The site considered here, on the catalytic subunit of bacterial molybdopterin synthase, posed a mixed chemical problem. Aromatic and aliphatic side chains lay among glutamates, lysines and exposed backbone, so an antibody had to cover nonpolar surface without stranding polar groups. All structures and effects were computed, not measured, by comparing predicted interfaces.

Target sequence: MIAEITRAKIDGWRFDLRAHPQPQAGAEVVFTGVVRDTEGGRRIGALVYEHYEGMAQKELEKLALGAAERFGILDLRCVHRVGVIPVHEAAIVVLVRSKHRAEGFAAASWFMDRLKEVVPIWKTGSREA

Starting antibody Fv: VH: EVQLQQSGPELVRPGASMKISCKASGYTLINSFPNWVKQSHGKNLEWIGLIFLAKGGTSYNQKFKGKATLTVDKSSSTAYMELLSLTSEDSAVYYCARLEFKVNKGFQFAYWGQGTTLTVSS VL: QAVVTQESALTTSPGETVTLTCRSSTGAVTTSNYANWVQEKPDHLFTGLIGGTSNRLPGVPARFSGSLIGDKAALTITGAQTEDEAIYFCALDYSGVWVFGGGTKLTVL

Computed backbone of the complex, before any changes:
Amino acid sequence: MIAEITRAKIDGWRFDLRAHPQPQAGAEVVFTGVVRDTEGGRRIGALVYEHYEGMAQKELEKLALGAAERFGILDLRCVHRVGVIPVHEAAIVVLVRSKHRAEGFAAASWFMDRLKEVVPIWKTGSREA
Amino acid sequence: EVQLQQSGPELVRPGASMKISCKASGYTLINSFPNWVKQSHGKNLEWIGLIFLAKGGTSYNQKFKGKATLTVDKSSSTAYMELLSLTSEDSAVYYCARLEFKVNKGFQFAYWGQGTTLTVSS
Amino acid sequence: QAVVTQESALTTSPGETVTLTCRSSTGAVTTSNYANWVQEKPDHLFTGLIGGTSNRLPGVPARFSGSLIGDKAALTITGAQTEDEAIYFCALDYSGVWVFGGGTKLTVL
Repeated sequence: MIAEITRAKIDGWRFDLRAHPQPQAGAEVVFTGVVRDTEGGRRIGALVYEHYEGMAQKELEKLALGAAERFGILDLRCVHRVGVIPVHEAAIVVLVRSKHRAEGFAAASWFMDRLKEVVPIWKTGSREA
Repeated sequence: EVQLQQSGPELVRPGASMKISCKASGYTLINSFPNWVKQSHGKNLEWIGLIFLAKGGTSYNQKFKGKATLTVDKSSSTAYMELLSLTSEDSAVYYCARLEFKVNKGFQFAYWGQGTTLTVSS
Repeated sequence: QAVVTQESALTTSPGETVTLTCRSSTGAVTTSNYANWVQEKPDHLFTGLIGGTSNRLPGVPARFSGSLIGDKAALTITGAQTEDEAIYFCALDYSGVWVFGGGTKLTVL
């Protein structure tokens, strides 16, 4: 499993993205998307996300495999949170492992851009602070 | 109230391409999924694919990969389907339908267009 | 590819209750298939009736209801009326790939 969607909290180093060892890796790139305290110029307490169950999972997995093929990285693993996500908590964590740093950074950036462009995970609203 | 208005009927030659539009009026719903459906001979409906209006992500019926390309213009709430390399087997009525997600209720085909008749003449 | 199967035709009378069914080739229909029912009237007029298995769309008469019965999705018309004569399609979602059934022609005599 290289991509997961969950309503559970995904913050912290205890998140098990490294469950598959990668001894060939010379670089790890970690991106954490965190809910900020403003949305559209207004202060908020949380963001609310929903997703197209099934399709969103398939699209995330496709992008993760595509990143590996496109950039020659060793792997990309991610977890995306949905539901009510409080300010300062993670909405997504992405781990890229590669031989060298350049392809790792490129893959992480590409993956996040594509996720925002095509993956059916969306905000349905926010909550007041 | 929402209405889906499709572009008018088309008569085209084999080998050509054509693009059908489907514009929503009455409101803007960006978290919706325009779908396209083919009806041949006034019979069965074949689902072609969908596109996420807000982002542009797509899902296709495998049969129509390479035949159909779906795009959107989010600012005008307009969906497009381009059909390539037309043959007489592509002659049909094509519908757009707007799939909406309702929290705790799931997905529903909330609105349907009036249909676009495509005739590919030899 | 999944195949969605419906009765080809059913006949009923005004005032009668009739149930149309929708079967998946992949197994039992569940709420994860988001069963939809769509009505086609003779001039190519398509109208959504039911989405998400059982949720009646706005403006749809109360006589239309959706459910799961055994392994199938079902559309029940309680007290059929002559204007209900139409073709009824079901559609099932398979994680972002939709499949329409062949449609049931309902005759109300």

Residues were numbered sequentially along each chain. Each mutant was built on, and compared with, the best design so far, termed the incumbent.

## Mutant 1: an aromatic removed, another added

Heavy-chain Phe33 to Val was paired with light-chain Gly96 to Tyr. Phe33 had packed against target Tyr52, Pro120 and Trp122, while Gly96 grazed Tyr52 and Met55. Together, the mutations severely compromised predicted affinity. No reliable pose emerged, and either lost ring packing or crowding could have been responsible.

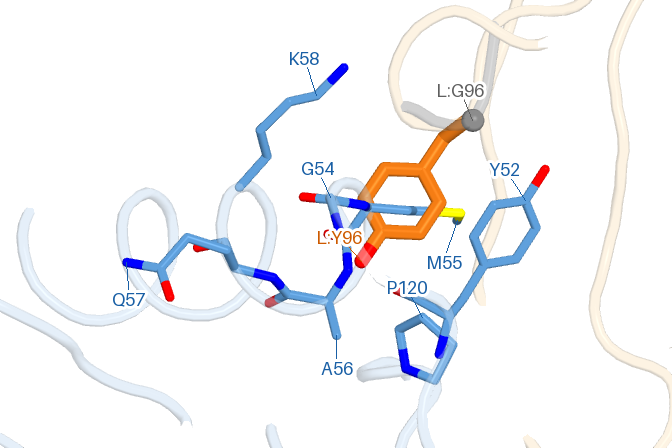
Light-chain Gly96 to Tyr, overlaid on the earlier pose near target Tyr52 and Met55, with the old side chain gray, the new orange and the target blue. The close-ups each come from a single predicted structure, whose polar contacts are dashed; some don't hold up in repeat predictions, and the text doesn't count them.

## Mutant 2: charges in the first loops

Heavy-chain Asn31 to Arg altered a contact with target Trp122, and light-chain Tyr34 to Glu a residue bordering target Glu53. This mutant was predicted to bind far worse. Its placement was uncertain, although repulsion between the glutamates was one possible cause.

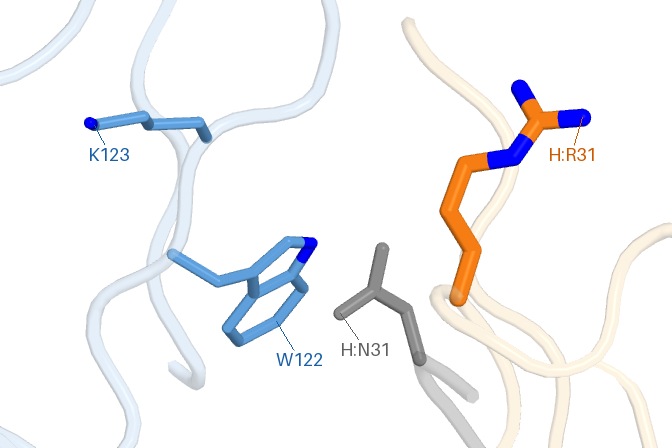
Heavy-chain Asn31 to Arg beside target Trp122 and Lys123.

## Mutant 3: a charge reversal

Heavy-chain Lys55 to Glu accompanied light-chain Gly96 to Phe, near target Tyr52 and Met55. Lys55 had lain along target Lys116, Glu117 and Val118, hydrogen-bonding to the backbone of Val119 and Ile121. Predicted affinity sank far below the incumbent's, leaving no credible pose. Glutamate cannot donate hydrogen bonds to backbone carbonyls, but the added ring may also have contributed.

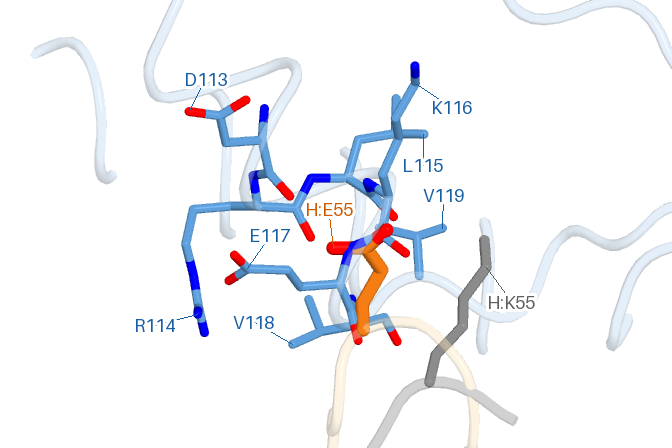
Heavy-chain Lys55 to Glu, overlaid on the earlier pose beside target Lys116 to Val119.

## Mutant 4: proline in CDR-L3

Light-chain Gly96 to Pro altered only that glancing contact with target Tyr52 and Met55. Introduced alone, it greatly weakened modelled affinity. The complex could not be placed confidently. Since every Gly96 replacement so far had fared similarly, the loop may have needed glycine's small size or backbone freedom.

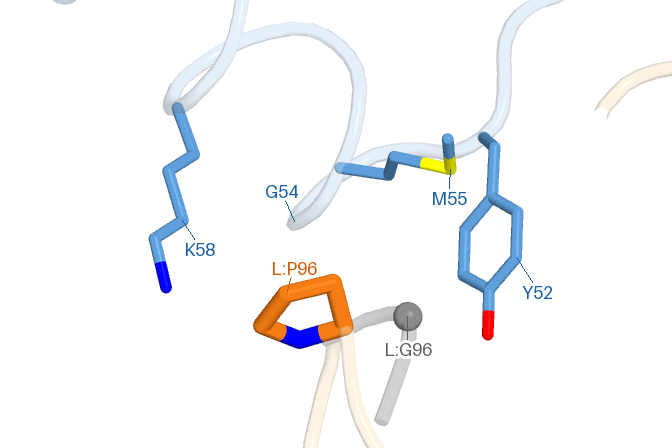
Light-chain Gly96 to Pro near target Tyr52, Gly54, Met55 and Lys58.

## Mutant 5: serine in CDR-H3

Heavy-chain Leu99 to Ser shortened a side chain that just reached target Tyr52. The mutant was predicted to bind worse. Serine kept no persistent target contact, suggesting that nonpolar bulk here helped enclose the tyrosine.

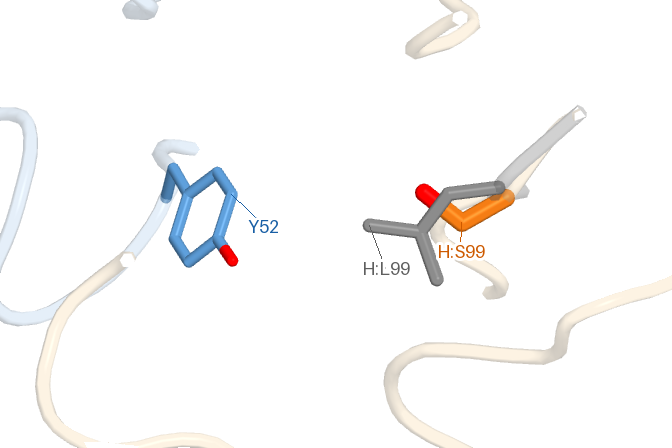
Heavy-chain Leu99 to Ser near target Tyr52.

## Mutant 6: methionine and valine

Heavy-chain Phe33 to Met replaced the ring against target Tyr52, Pro120 and Trp122, while heavy-chain Ser59 to Val changed a contact with target Met55. Expected affinity fell far below the incumbent's. No dependable pose remained. Flexible methionine might have substituted poorly for a flat ring, though valine's effect was not separable.

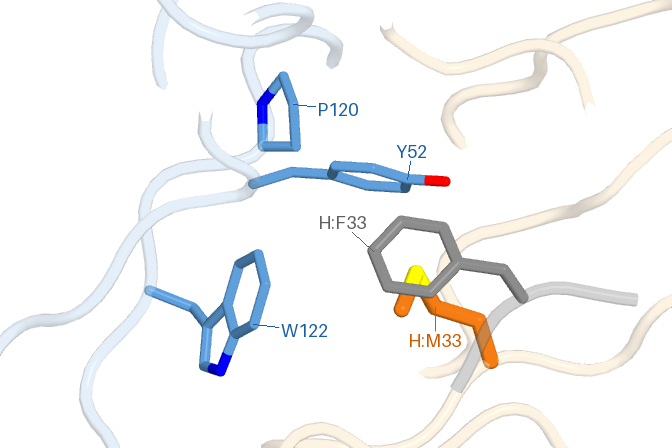
Heavy-chain Phe33 to Met among target Tyr52, Pro120 and Trp122.

## Mutant 7: larger heavy-chain residues

Heavy-chain Phe33 to Tyr, at the same aromatic patch, joined heavy-chain Leu50 to Phe, Thr58 to Leu and Ser59 to Thr. Leu50 and Ser59 had rested on target Met55, while Thr58 skimmed Met55 and Glu59. The combination sharply reduced predicted affinity. Without a trustworthy pose, collective crowding remained only a conjecture.

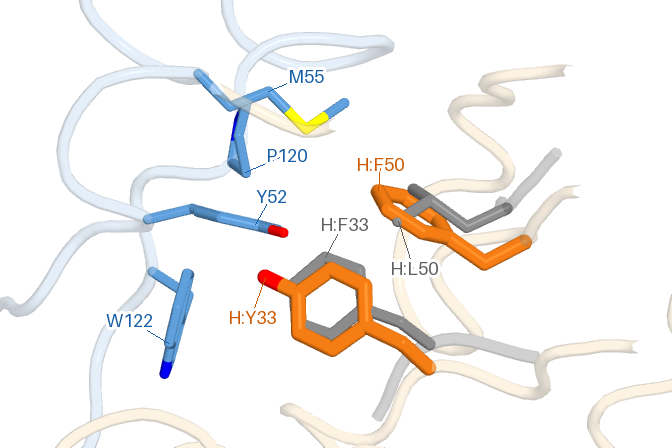
Heavy-chain Phe33 to Tyr and Leu50 to Phe near target Tyr52, Met55, Pro120 and Trp122.

## Mutant 8: polar replacements

Heavy-chain Lys55 to Arg changed the residue bonded to target backbone. Heavy-chain Leu99 to Arg, heavy-chain Phe107 to Asn and light-chain Gly96 to Ser changed neighbours of target Tyr52, of which Phe107 had packed most clearly. Modelled binding was much poorer. No settled pose resulted. The tyrosine's surroundings had become more polar, so the loss could not be assigned to Arg55.

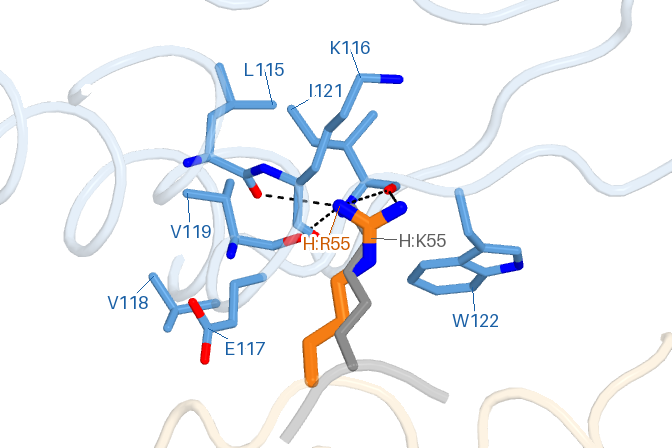
Heavy-chain Lys55 to Arg along target Leu115 to Val119 and Ile121.

## Mutant 9: leucine and alanine in CDR-H2

Heavy-chain Lys55 to Leu removed the amine bonded to target Val119 and Ile121, and heavy-chain Ser59 to Ala trimmed a contact with target Met55. Computed affinity dropped far beneath the incumbent's. The pose was unresolved, plausibly because leucine could not supply the backbone hydrogen bonds, although alanine was not tested separately.

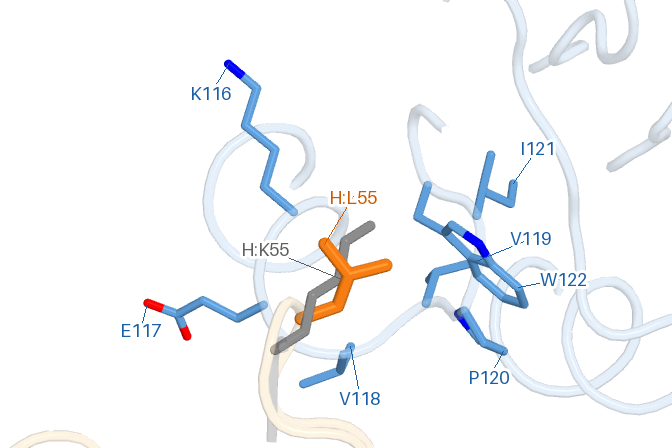
Heavy-chain Lys55 to Leu near target Val119, Pro120 and Ile121.

## Mutant 10: changes across three loops

Heavy-chain Leu50 to Ile and Phe101 to Met altered packing on target Met55 and on Glu50 and Trp122, respectively. Heavy-chain Gly56 to Arg and light-chain Val97 to Leu altered marginal contacts with target Glu117 and Lys58, respectively. Introduced together, they badly impaired predicted affinity. No convincing pose was available to identify the cause.

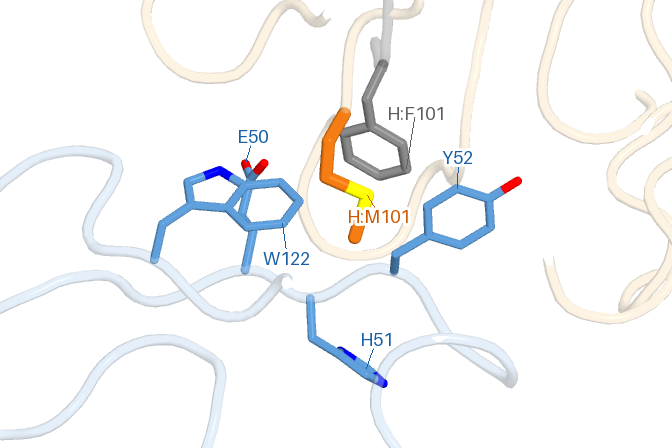
Heavy-chain Phe101 to Met near target Glu50 and Trp122.

## Mutant 11: phenylalanine in CDR-H3

Heavy-chain Leu99 to Phe enlarged the residue at the edge of target Tyr52. The mutant was expected to bind about equally, and the incumbent was retained. The ring now packed against Tyr52, suggesting that either large hydrophobic residue provided the cover that serine had not.

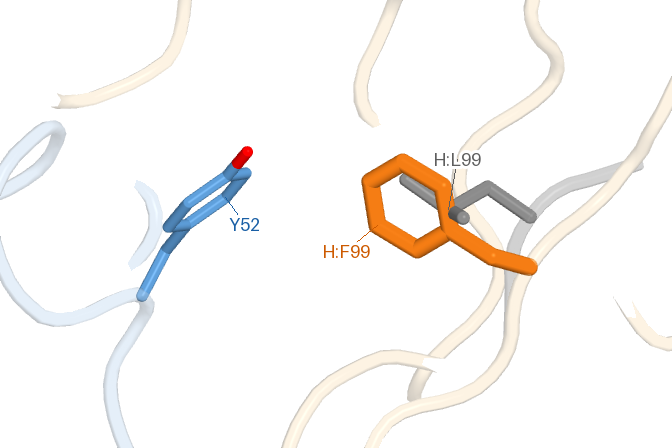
Heavy-chain Leu99 to Phe beside target Tyr52.

## Mutant 12: a methyl group in CDR-H2

Heavy-chain Gly57 to Ala modified a residue in slight contact with target Glu117 and Val118. Computed affinity rose above the incumbent's, and the mutation was carried forward. Alanine only brushed target Met55 and Val118, but heavy-chain Lys55 exchanged packing on target Lys116 for a hydrogen bond to its backbone, and heavy-chain Leu99 settled against Tyr52. The methyl may therefore have acted by steadying the loop.

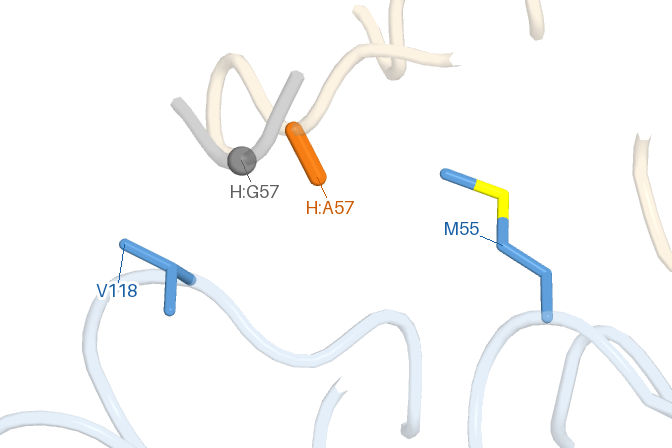
Heavy-chain Gly57 to Ala near target Met55 and Val118.

## Mutant 13: histidine and isoleucine

Heavy-chain Thr58 to His, bordering target Met55 and Glu59, was combined with heavy-chain Phe101 to Ile, which had covered target Glu50 and Trp122. Predicted affinity was conserved, and neither was adopted. His58 grazed Met55, and Ile101 kept only Trp122. Heavy-chain Gly56 gained a backbone hydrogen bond with target Glu117 and Ala57 reached Pro120, while Lys55 left Val118, so gains and losses perhaps cancelled.

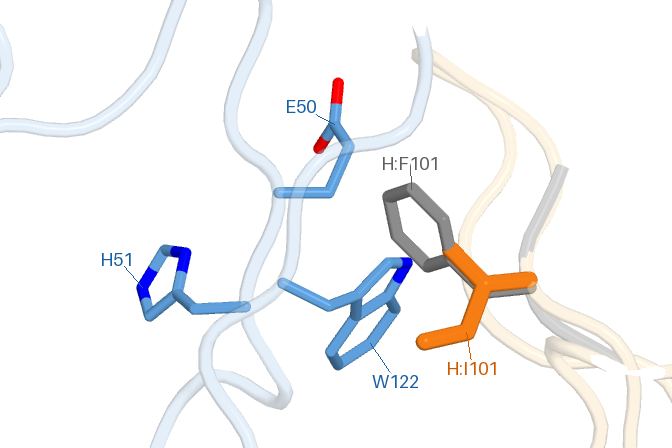
Heavy-chain Phe101 to Ile near target Glu50 and Trp122.

## Mutant 14: histidine alone

Heavy-chain Thr58 to His was next isolated, again at the fringe of target Met55 and Glu59. The mutant was predicted to bind about as well, leaving the incumbent unchanged. Histidine made the same faint contacts, consistent with a peripheral position, although packing shifted elsewhere.

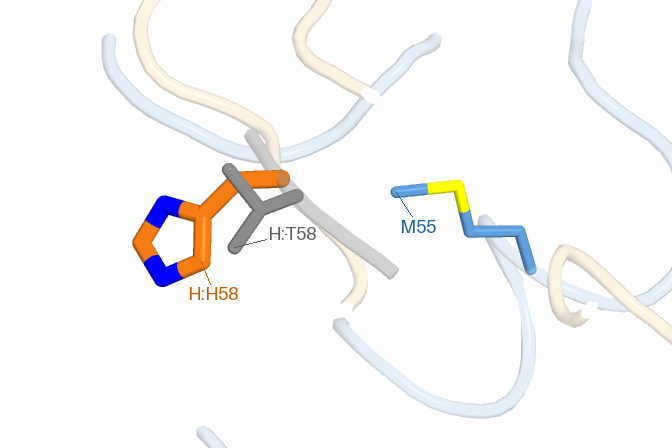
Heavy-chain Thr58 to His near target Met55.

## Mutant 15: two aromatic positions

Heavy-chain Phe107 to Met replaced a ring against target Tyr52, and light-chain Tyr34 to Phe removed a hydroxyl that, in the incumbent, hydrogen-bonded to target Glu53. Predicted affinity exceeded the incumbent's, and both were kept. Met107 still packed on Tyr52, while Phe34 lightly touched Tyr52 and Glu53. A more adaptable nonpolar enclosure may have outweighed the lost bond, but neither mutation could be credited alone.

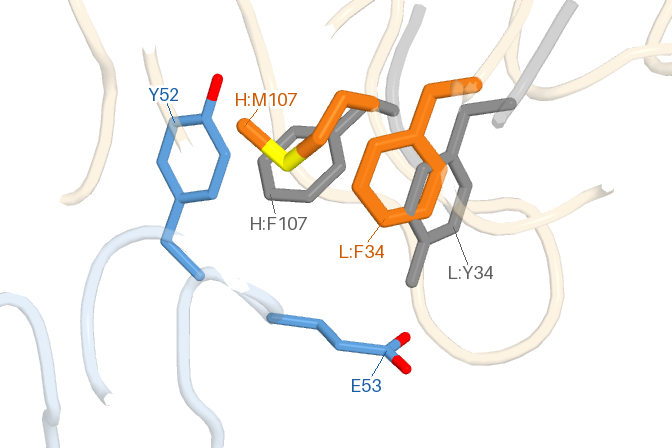
Heavy-chain Phe107 to Met and light-chain Tyr34 to Phe beside target Tyr52 and Glu53.

## Mutant 16: adjacent CDR-H3 residues

Heavy-chain Phe101 to Ile again changed the contact with target Glu50 and Trp122, now with heavy-chain Lys102 to Asn, which had no stable target partner. The pair preserved modelled affinity and was not adopted. Ile101 packed on target Tyr52 and Trp122, while Asn102 remained unengaged. An aromatic ring thus appeared dispensable at position 101.

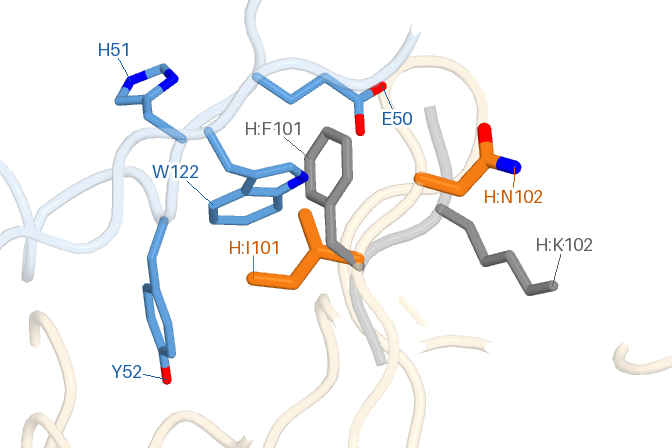
Heavy-chain Phe101 to Ile and Lys102 to Asn near target Glu50, Tyr52 and Trp122.

## Mutant 17: changes in both chains

Heavy-chain Leu50 to Phe and Thr58 to His, both by target Met55, joined heavy-chain Phe101 to Leu, over Glu50 and Trp122, and light-chain Ser95 to Asn. Ser95 had touched target Gly54 and hydrogen-bonded through its backbone to Lys58. The mutant was predicted to bind better and became the incumbent.

Phe50 bridged target Tyr52 and Met55, Leu101 retained its predecessor's contacts, and His58 remained peripheral. Asn95 kept serine's interactions and added packing on Lys58. Heavy-chain Gly56 also bonded to the backbone of target Glu117. Broader packing plausibly helped, though no mutation was individually established as the cause. Phe50 had also appeared in mutant 7, so its value might have depended on its neighbours.

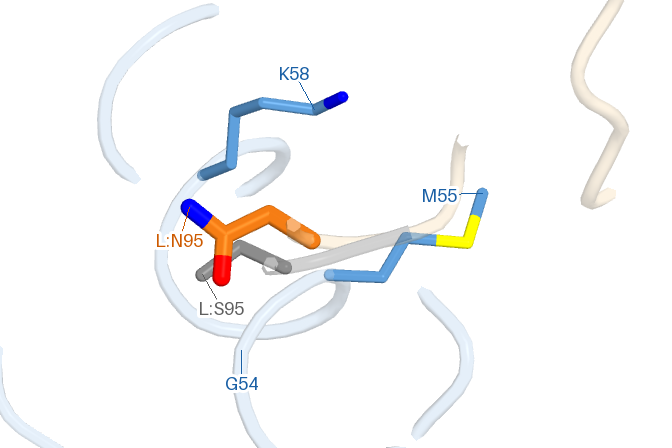
Light-chain Ser95 to Asn near target Gly54, Met55 and Lys58.

## What the predictions favored

Mutant 17 was the best design, with a confidently modelled interface and predicted binding far better than the start. It carried heavy-chain Phe50, Ala57, His58, Leu101 and Met107 with light-chain Phe34 and Asn95.

Final sequence: VH: EVQLQQSGPELVRPGASMKISCKASGYTLINSFPNWVKQSHGKNLEWIGFIFLAKGAHSYNQKFKGKATLTVDKSSSTAYMELLSLTSEDSAVYYCARLELKVNKGMQFAYWGQGTTLTVSS VL: QAVVTQESALTTSPGETVTLTCRSSTGAVTTSNFANWVQEKPDHLFTGLIGGTSNRLPGVPARFSGSLIGDKAALTITGAQTEDEAIYFCALDYNGVWVFGGGTKLTVL

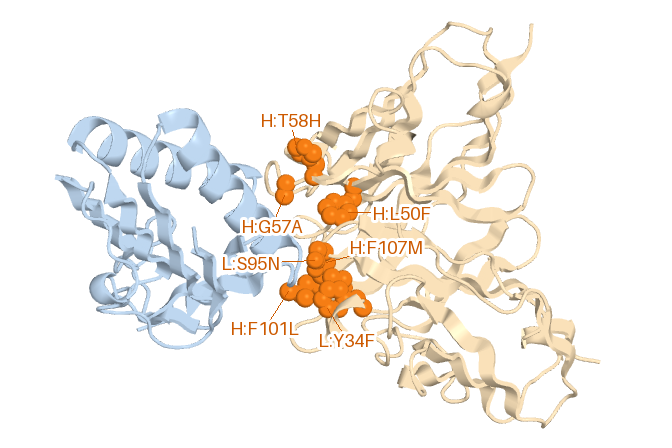
The final complex, with the target pale blue, the binder pale orange and side chains differing from the start as orange spheres.

The predictions favored a nonpolar enclosure of target Tyr52, formed by heavy-chain Phe33, Phe50, Leu99 and Met107, with hydrogen bonds supplied by light-chain Asp93 and Trp98. Target Trp122 was covered by heavy-chain Asn31, Phe33, Phe52 and a hydrophobic residue at 101, which did not need to be aromatic.

At the polar margins, they favored heavy-chain Lys55 as a donor to the backbone of target Lys116, Val119 and Ile121, supported by the small heavy-chain residues Gly56 and Ala57. Light-chain Asn95 engaged target Lys58 on the other side.

The clearest changes to avoid were proline at light-chain 96 and serine at heavy-chain 99. Every mutant replacing heavy-chain Phe33, heavy-chain Lys55 or light-chain Gly96 was predicted to bind far worse. The predictions therefore favored preserving all three, although the first two were only ever changed alongside other residues.